The target is a bacterial nucleotidyltransferase domain-containing protein: MPDIDASVADLNTVRALCQDFAPGVEVWAFGSRVTGTSSRRSDLDIALITEKPLDIGVLADLKEALAESNLPFRVDVVDWAATAPQFREIITRRHVVISPR

The starting binder is an antibody Fv: VH: QVQLVQSGAEVKKPGASVKVSCKAFGYTFTLDTVHWVRQAPGQGLEWVGWIWLTFGNTNYAQKFQGRVTMTRDTSISTAYMELSRLRSDDTAVYYCARRLFLLSVRGIWGQGTMVTVSS VL: DIQMTQSPSSVSASVGDRVTIACRASESISDYLNWYQQRPGKAPQLLIYAASYLQSGVPSRFSGSGSGTDFTLTINSLQPEDFATYYCQQTYDKRKTFGGGTKLEIK

A model of the two together, with the target as the first chain:
């Protein structure tokens, strides 16, 4: 059972960009590519497990860098510290750590 | 301070090709893309494509697929856009714009390069 | 490609007026929207990124709002230097697209 519906090369691109913009921050994948309901066009949902919200400009730059990468899908980025507790519970219930702290 | 300087104006005949350069000064990090945007006289902005400086991968607007090629030479901090099979409606100012993804500096544009296509 | 529709295509206004410019995307682009200002004979300049955040050095009389498909640029208390053409751009897709532009002219 693959933990995430995405190639190793694509996950490495995501890891590298997240490390560049948010160094030392743990990254989780969640959503359809983790639950097994994805298609090739499905977004990859990631959460940056932040203790404090990222600077707005940094988050915007990371989102645009992911959009301008060679990834075959869009990446939706959630800033954990800026996320409602109920949605955090949903993410926690079913996720895969793709970049540990 | 980042500055983008583009090559000079070009006059071309229909069917020819043009290659416009965009040289970066003052900041040459590879964690960004160079966008090419054109503007026909009296008209709006039209996105042509981008090239990722680090990896050299590109993405082009659908209407330019097969006619545009974007390249770069990181050793001289220069990006290029080549447009082939020119026609009169390719007459425009061609801008390069650099998107800096790491903190605080965005929206750096070159001065523009006028390309005129006339018979 | 995602189509961006700006309205109005032109507007006449006086110094001190409040002006709003609308931009609509053909599909949801979340907040991946930039606004640019272009003065005659000059390259465009970034005003607003991520729909609502002012670029450094942009006066606070400029503001952006919206998410999804509908976006607005507002200029409060127009100054003489604000008479220019304004463009929205979606950055959601790999293939970026601009709106058609809105020319702001002095009345």

The site is a largely helical, acidic surface comprising target Asp20, Phe21 and much of the stretch from Ile56 to Arg74. Initially, VH Arg106, VH Arg99 and VL Lys96 form salt bridges with target Asp61, Glu64 and Glu68, respectively, while VH Phe101 rests against target Phe21 and Ala65.

Binder residues are marked VH or VL, and unmarked residues belong to the target. Numbering is sequential along each chain. All structures and outcomes are computational predictions, not measurements. Each mutant is made from, and compared with, the best design so far, called the baseline.

Mutant 1 changes VH Thr33 to Val, VH Trp52 to Tyr, VL Tyr32 to Phe and VL Lys94 to Arg. It ranks far lower, with no reliable binding pose. Valine lacks the hydroxyl through which VH Thr33 bonds to Glu68, a possible cost, although the other mutations also alter contact residues.

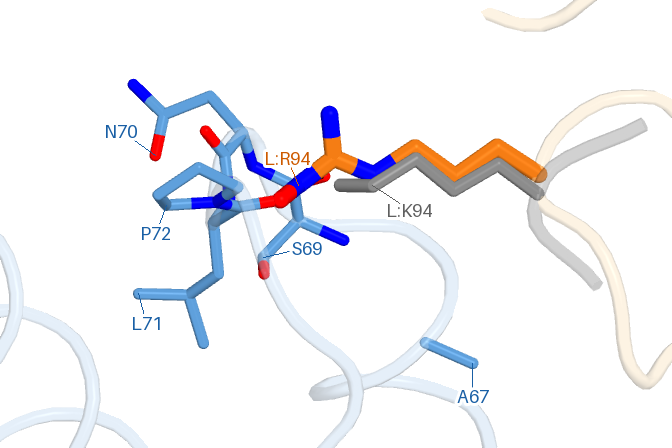
VL Lys94 to Arg is shown with the old side chain gray, the new one orange and target residues, including Ser69 and Leu71, blue. In every panel, a dashed line is a polar contact in that particular model; the text follows the consensus of the predictions, so the two can differ.

Mutant 2 combines VH Asn57 to Ile, VL Tyr32 to Asp, VL Asn34 to Ser and VL Lys96 to Gly, and ranks far lower. Its placement on the target is uncertain. Glycine cannot replace the salt bridge from VL Lys96 to Glu68, which may contribute.

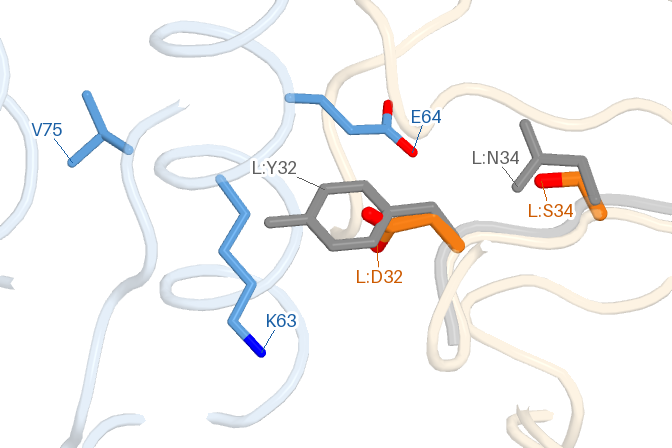
VL Tyr32 to Asp and VL Asn34 to Ser appear near Lys63 and Glu64, with the mutant overlaid on the earlier pose.

With VH Leu31 to Val, VH Leu102 to Val, VH Arg106 to Trp and VL Asn34 to Glu, mutant 3 ranks far lower. No dependable complex emerges. The mutations remove a positive partner of Asp61 and put a carboxylate near Glu64, both plausibly unfavorable on an acidic surface.

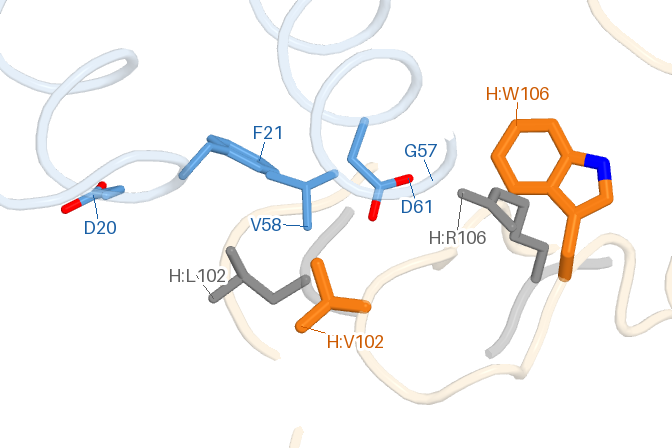
VH Arg106 to Trp and VH Leu102 to Val are shown with Phe21, Gly57 and Asp61.

Mutant 4 changes only VH Arg99 to Tyr and ranks far lower. In the baseline, this CDR-H3 arginine pairs with Glu64. A neutral ring cannot supply that salt bridge, and the loss of a well-defined pose suggests that the charge helps anchor the Fv.

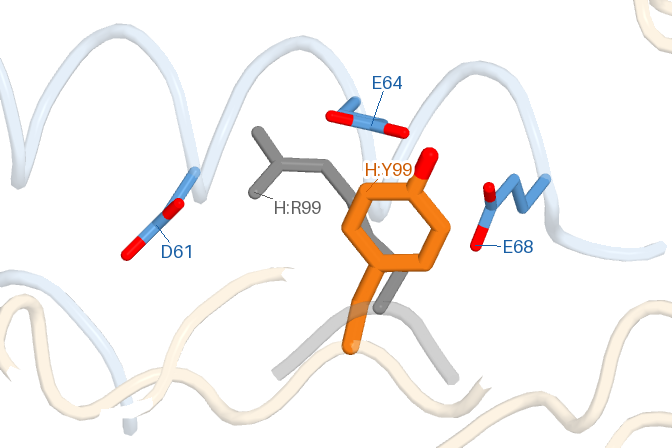
VH Arg99 to Tyr is shown with Asp61, Glu64 and Glu68.

Mutant 5, carrying VH Trp52 to Pro, VH Arg106 to Glu and VL Tyr53 to Trp, ranks far lower and cannot be placed reliably. Proline removes a broad CDR-H2 ring that covers Leu17, Glu68 and Ser69, while glutamate may turn attraction to Asp61 into repulsion.

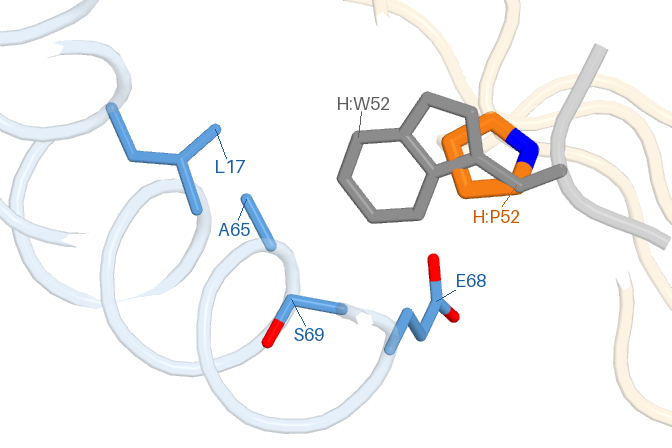
VH Trp52 to Pro is shown with Leu17, Glu68 and Ser69.

Mutant 6 introduces VH Arg99 to Trp, VH Phe101 to Leu, VH Leu102 to Tyr and VL Tyr53 to Phe. It ranks far lower, and its pose is unresolved. Losing the arginine that pairs with Glu64 echoes mutant 4, though altered packing around Phe21 could also matter.

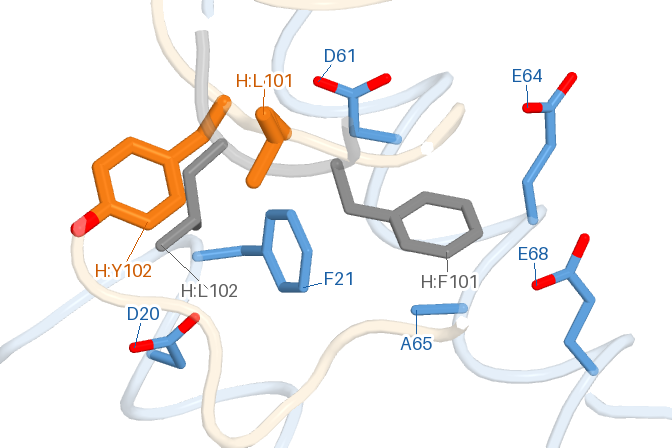
VH Phe101 to Leu and VH Leu102 to Tyr appear beside Asp20, Phe21 and Ala65.

In mutant 7, VL Tyr32 to His, VL Tyr49 to Asp and VL Lys96 to Asn together rank far lower, leaving no trustworthy pose. The lysine that pairs with Glu68 is gone, and an acid replaces the framework ring lying against Gly57 and Ala60. Both changes probably worsen the charge match.

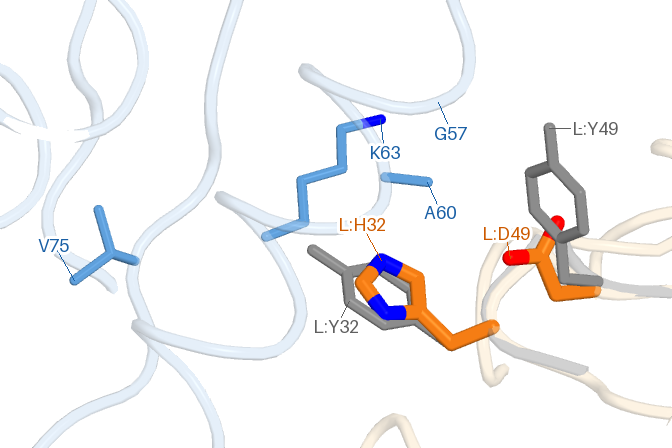
VL Tyr32 to His and VL Tyr49 to Asp appear near Gly57, Ala60 and Lys63, with the mutant overlaid on the earlier pose.

Mutant 8 changes VH Phe101 to Arg, ranks higher and becomes the baseline. Arginine keeps the packing against Phe21 and Asp61 but gives up that against Glu64 and Ala65. VH Leu102 also leaves Phe21, and VH Arg106 loses its hydrogen bond to Gly57. These contacts do not explain the gain, though general attraction to the acidic surface might.

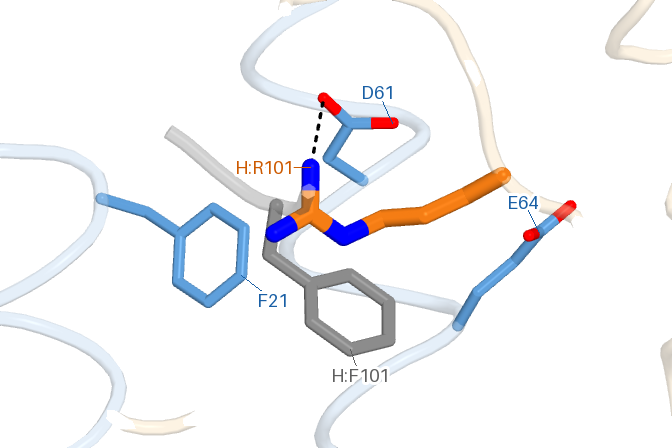
VH Phe101 to Arg appears near Phe21, Asp61 and Glu64, with the old binder overlaid on the new pose.

Mutant 9 reverts VH Arg101 to Phe and adds VH Leu31 to Arg, VH Leu103 to Ala and VH Gly107 to Val. It ranks higher, and all four are carried forward. In CDR-H1, VH Arg31 forms a salt bridge with Asp20, where leucine offers only packing. The restored ring regains Glu64 and Ala65, while VH Leu102 meets Phe21 and Val58 and bonds to Asp61 through its backbone. Together these gains appear to outweigh the lost hydrogen bonds from VH Thr33 and VH His35 to Glu68.

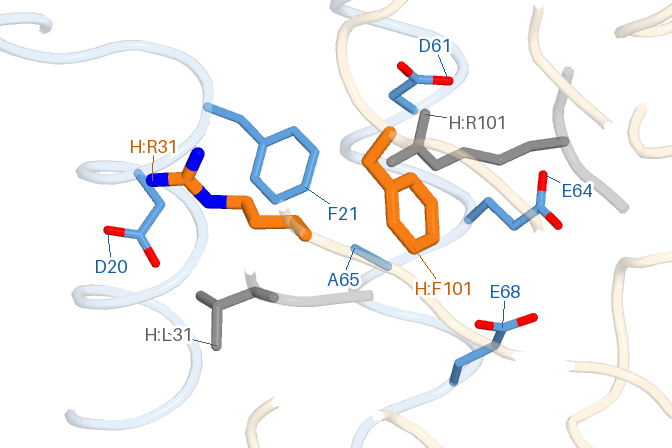
VH Arg101 to Phe and VH Leu31 to Arg appear near Asp20, Phe21 and Asp61, with the old binder overlaid on the new pose.

Mutant 10 carries VH Phe29 to Ser, VH Ser104 to Ala and VL Tyr32 to Glu. Ranking higher, it becomes the baseline. In CDR-L1, VL Glu32 keeps the contact with Lys63 and adds a salt bridge to Arg74, suiting this basic edge of the site. In CDR-H3, VH Ala104 and VH Val105 settle against Gly57, and the backbones of VH Ala103 and VH Ala104 bond to Asp61, which loses its bridge to VH Arg106. VH Ser29 makes no persistent contact, and no mutation can be credited alone.

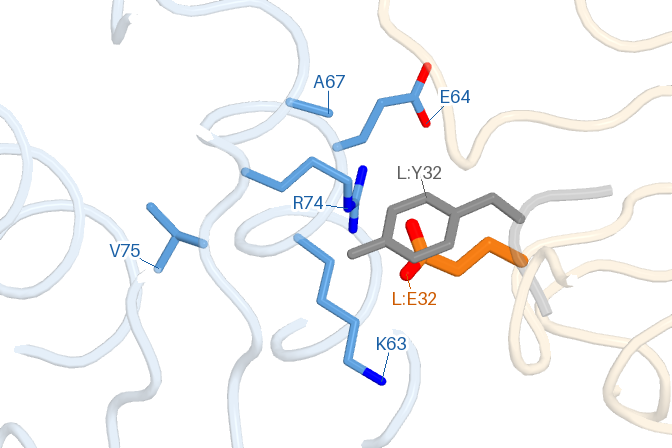
VL Tyr32 to Glu is shown with Lys63, Glu64 and Arg74.

Mutant 11 reverts VH Ser29 to Phe, VH Arg31 to Leu and VH Ala103 to Leu, and ranks lower. The Asp20 salt bridge disappears, as do the backbone bonds from VH Ala103 and VH Ala104 to Asp61. Hydrogen bonds to Glu68 return but seem not to compensate.

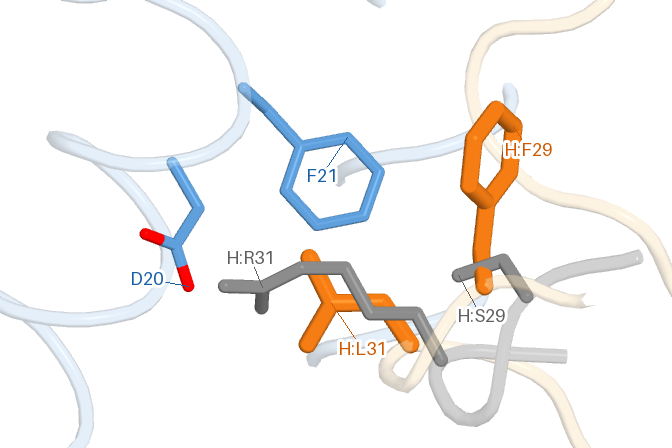
VH Arg31 to Leu and VH Ser29 to Phe are shown with Asp20 and Phe21.

With VH Asn57 to His, VH Arg99 to Lys and VH Ala103 to Pro, mutant 12 ranks lower. Histidine gains packing against Asn70, and lysine bridges Glu64 and Glu68 instead of Asp61 and Glu64. Proline has no backbone NH to offer Asp61, and the neighboring bond from VH Leu102 also goes. Poorer engagement of Asp61 is a likely cause.

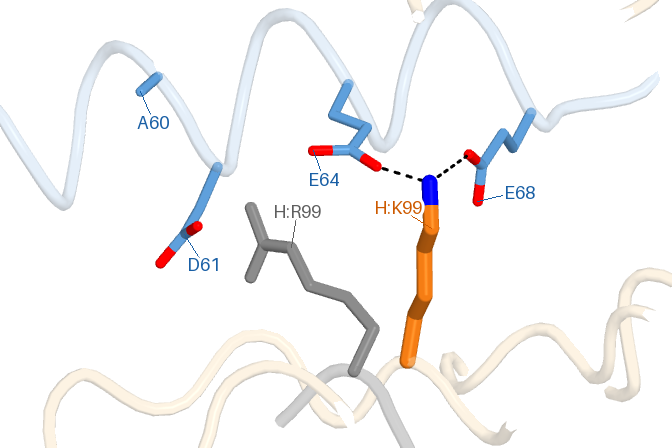
VH Arg99 to Lys is shown with Asp61, Glu64 and Glu68.

Mutant 13 changes VH Arg99 to Pro, VH Leu100 to Val and VH Val105 to Asp. It ranks far lower. Proline forfeits the salt bridges to Asp61 and Glu64, and VH Asp105 loses valine's contacts with Gly57, Ala60 and Asp61, perhaps through charge repulsion. The Asp20 bridge is lost too.

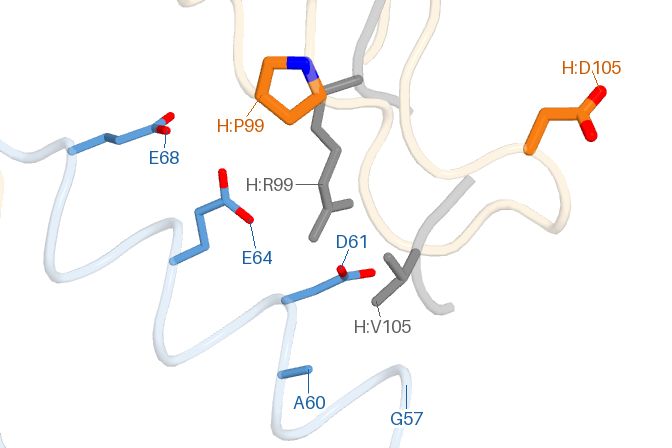
VH Arg99 to Pro and VH Val105 to Asp appear beside Gly57, Asp61 and Glu64.

Mutant 14 combines VH Asn57 to Ser, VH Arg99 to Tyr, VL Tyr92 to Glu and VL Lys96 to Gln, and ranks far lower, without a credible pose. It removes positive partners of Asp61, Glu64 and Glu68, along with the ring against Arg74. Mutant 4 suggests that the arginine replacement could suffice.

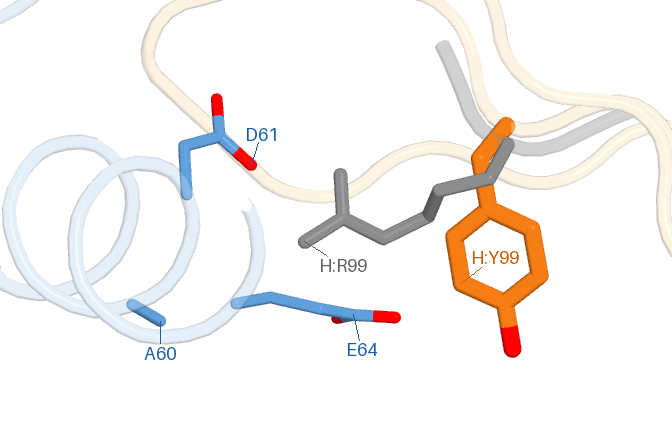
VH Arg99 to Tyr appears near Ala60, Asp61 and Glu64, with the mutant overlaid on the earlier pose.

Mutant 15, with VH Asn57 to Ser, VH Phe101 to Tyr and VH Leu102 to Gly, ranks lower. Tyrosine preserves the ring's packing and adds a hydrogen bond to Glu68. Glycine, however, has no side chain to cover Phe21 and may loosen the loop, since VH Ala103 and VH Ala104 lose their bonds to Asp61.

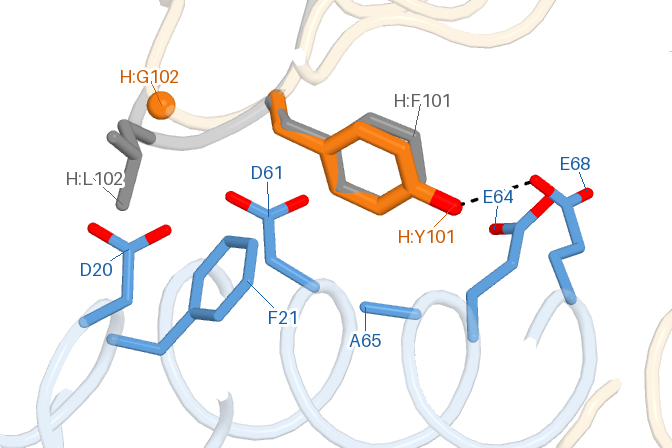
VH Phe101 to Tyr and VH Leu102 to Gly are shown with Phe21, Asp61 and Glu68.

Mutant 16 changes VL Ala50 to Val, ranks about the same and is not retained. The larger CDR-L2 side chain reaches Ile56 more fully. That gain may be offset elsewhere, as VH Val105 leaves Ala60, and Lys63 loses both its bridge to VL Asp31 and its packing with VL Glu32.

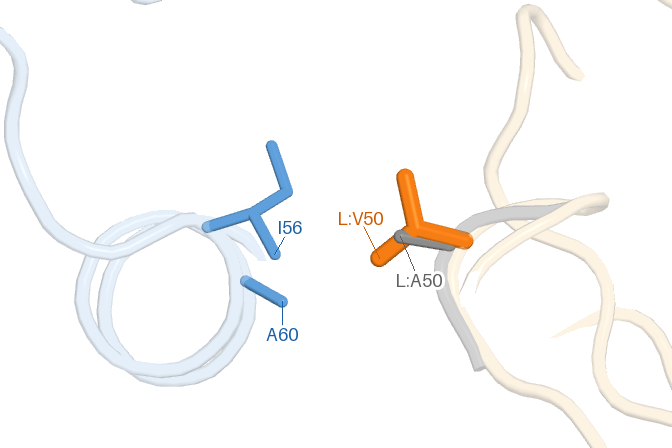
VL Ala50 to Val is shown with Ile56 and Ala60.

In mutant 17, VL Lys94 to Met ranks lower. The CDR-L3 lysine donates a hydrogen bond to the Ser69 backbone, whereas methionine only grazes Ala67 and Ser69. As the side chains are similar in length, the missing charged amine probably accounts for the decline.

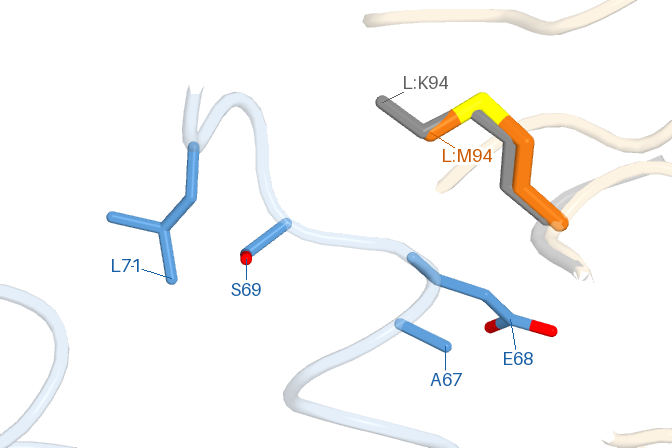
VL Lys94 to Met is shown with Ala67, Ser69 and Leu71.

The best design overall is mutant 10: VH: QVQLVQSGAEVKKPGASVKVSCKAFGYTSTRDTVHWVRQAPGQGLEWVGWIWLTFGNTNYAQKFQGRVTMTRDTSISTAYMELSRLRSDDTAVYYCARRLFLAAVRVIWGQGTMVTVSS VL: DIQMTQSPSSVSASVGDRVTIACRASESISDELNWYQQRPGKAPQLLIYAASYLQSGVPSRFSGSGSGTDFTLTINSLQPEDFATYYCQQTYDKRKTFGGGTKLEIK

It ranks far higher than the start and has a confidently predicted interface. It retains VH Phe29 to Ser, VH Leu31 to Arg, VH Leu103 to Ala, VH Ser104 to Ala, VH Gly107 to Val and VL Tyr32 to Glu.

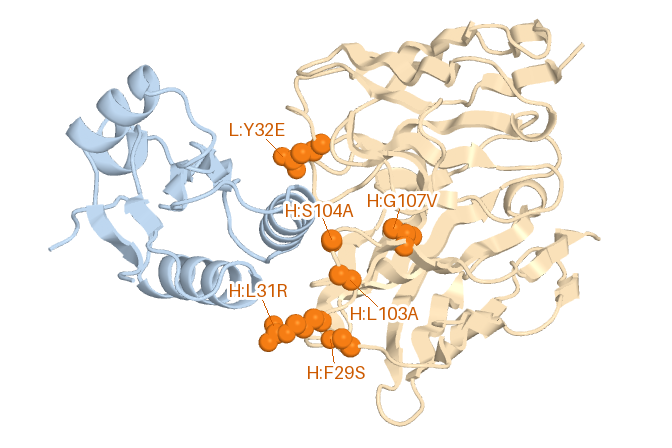
The final complex is shown with the target pale blue, the binder pale orange and side chains that differ from the start as orange spheres.

The predictions favor a binder that matches the site's charges locally. VH Arg99 serves Asp61 and Glu64, VL Lys96 serves Glu64 and Glu68, and VH Arg31 serves Asp20. At the basic edge, VL Asp31 and VL Glu32 pair with Lys63 and Arg74, while VL Tyr92 lies against Arg74 and VL Lys94 bonds to the Ser69 backbone. Of these, only VH Arg99 and VL Lys94 are supported by single mutations.

In CDR-H3, the favored arrangement puts hydrophobic VH Phe101 and VH Leu102 against Phe21, although arginine at VH position 101 ranks higher in the starting background. Compact, nonpolar residues at VH positions 103 to 105 appear to let the backbone close around Asp61. Aromatic VH Trp50 covers Glu68, and VL Tyr49 and VL Tyr53 cover Ile56. The predictions argue against neutralizing the central positive charges, placing acids near Asp61 or Glu64, or introducing proline or glycine into the contacting stretch of CDR-H3. Extra hydrogen bonds to Glu68 do not appear to repay lost contact with Asp61.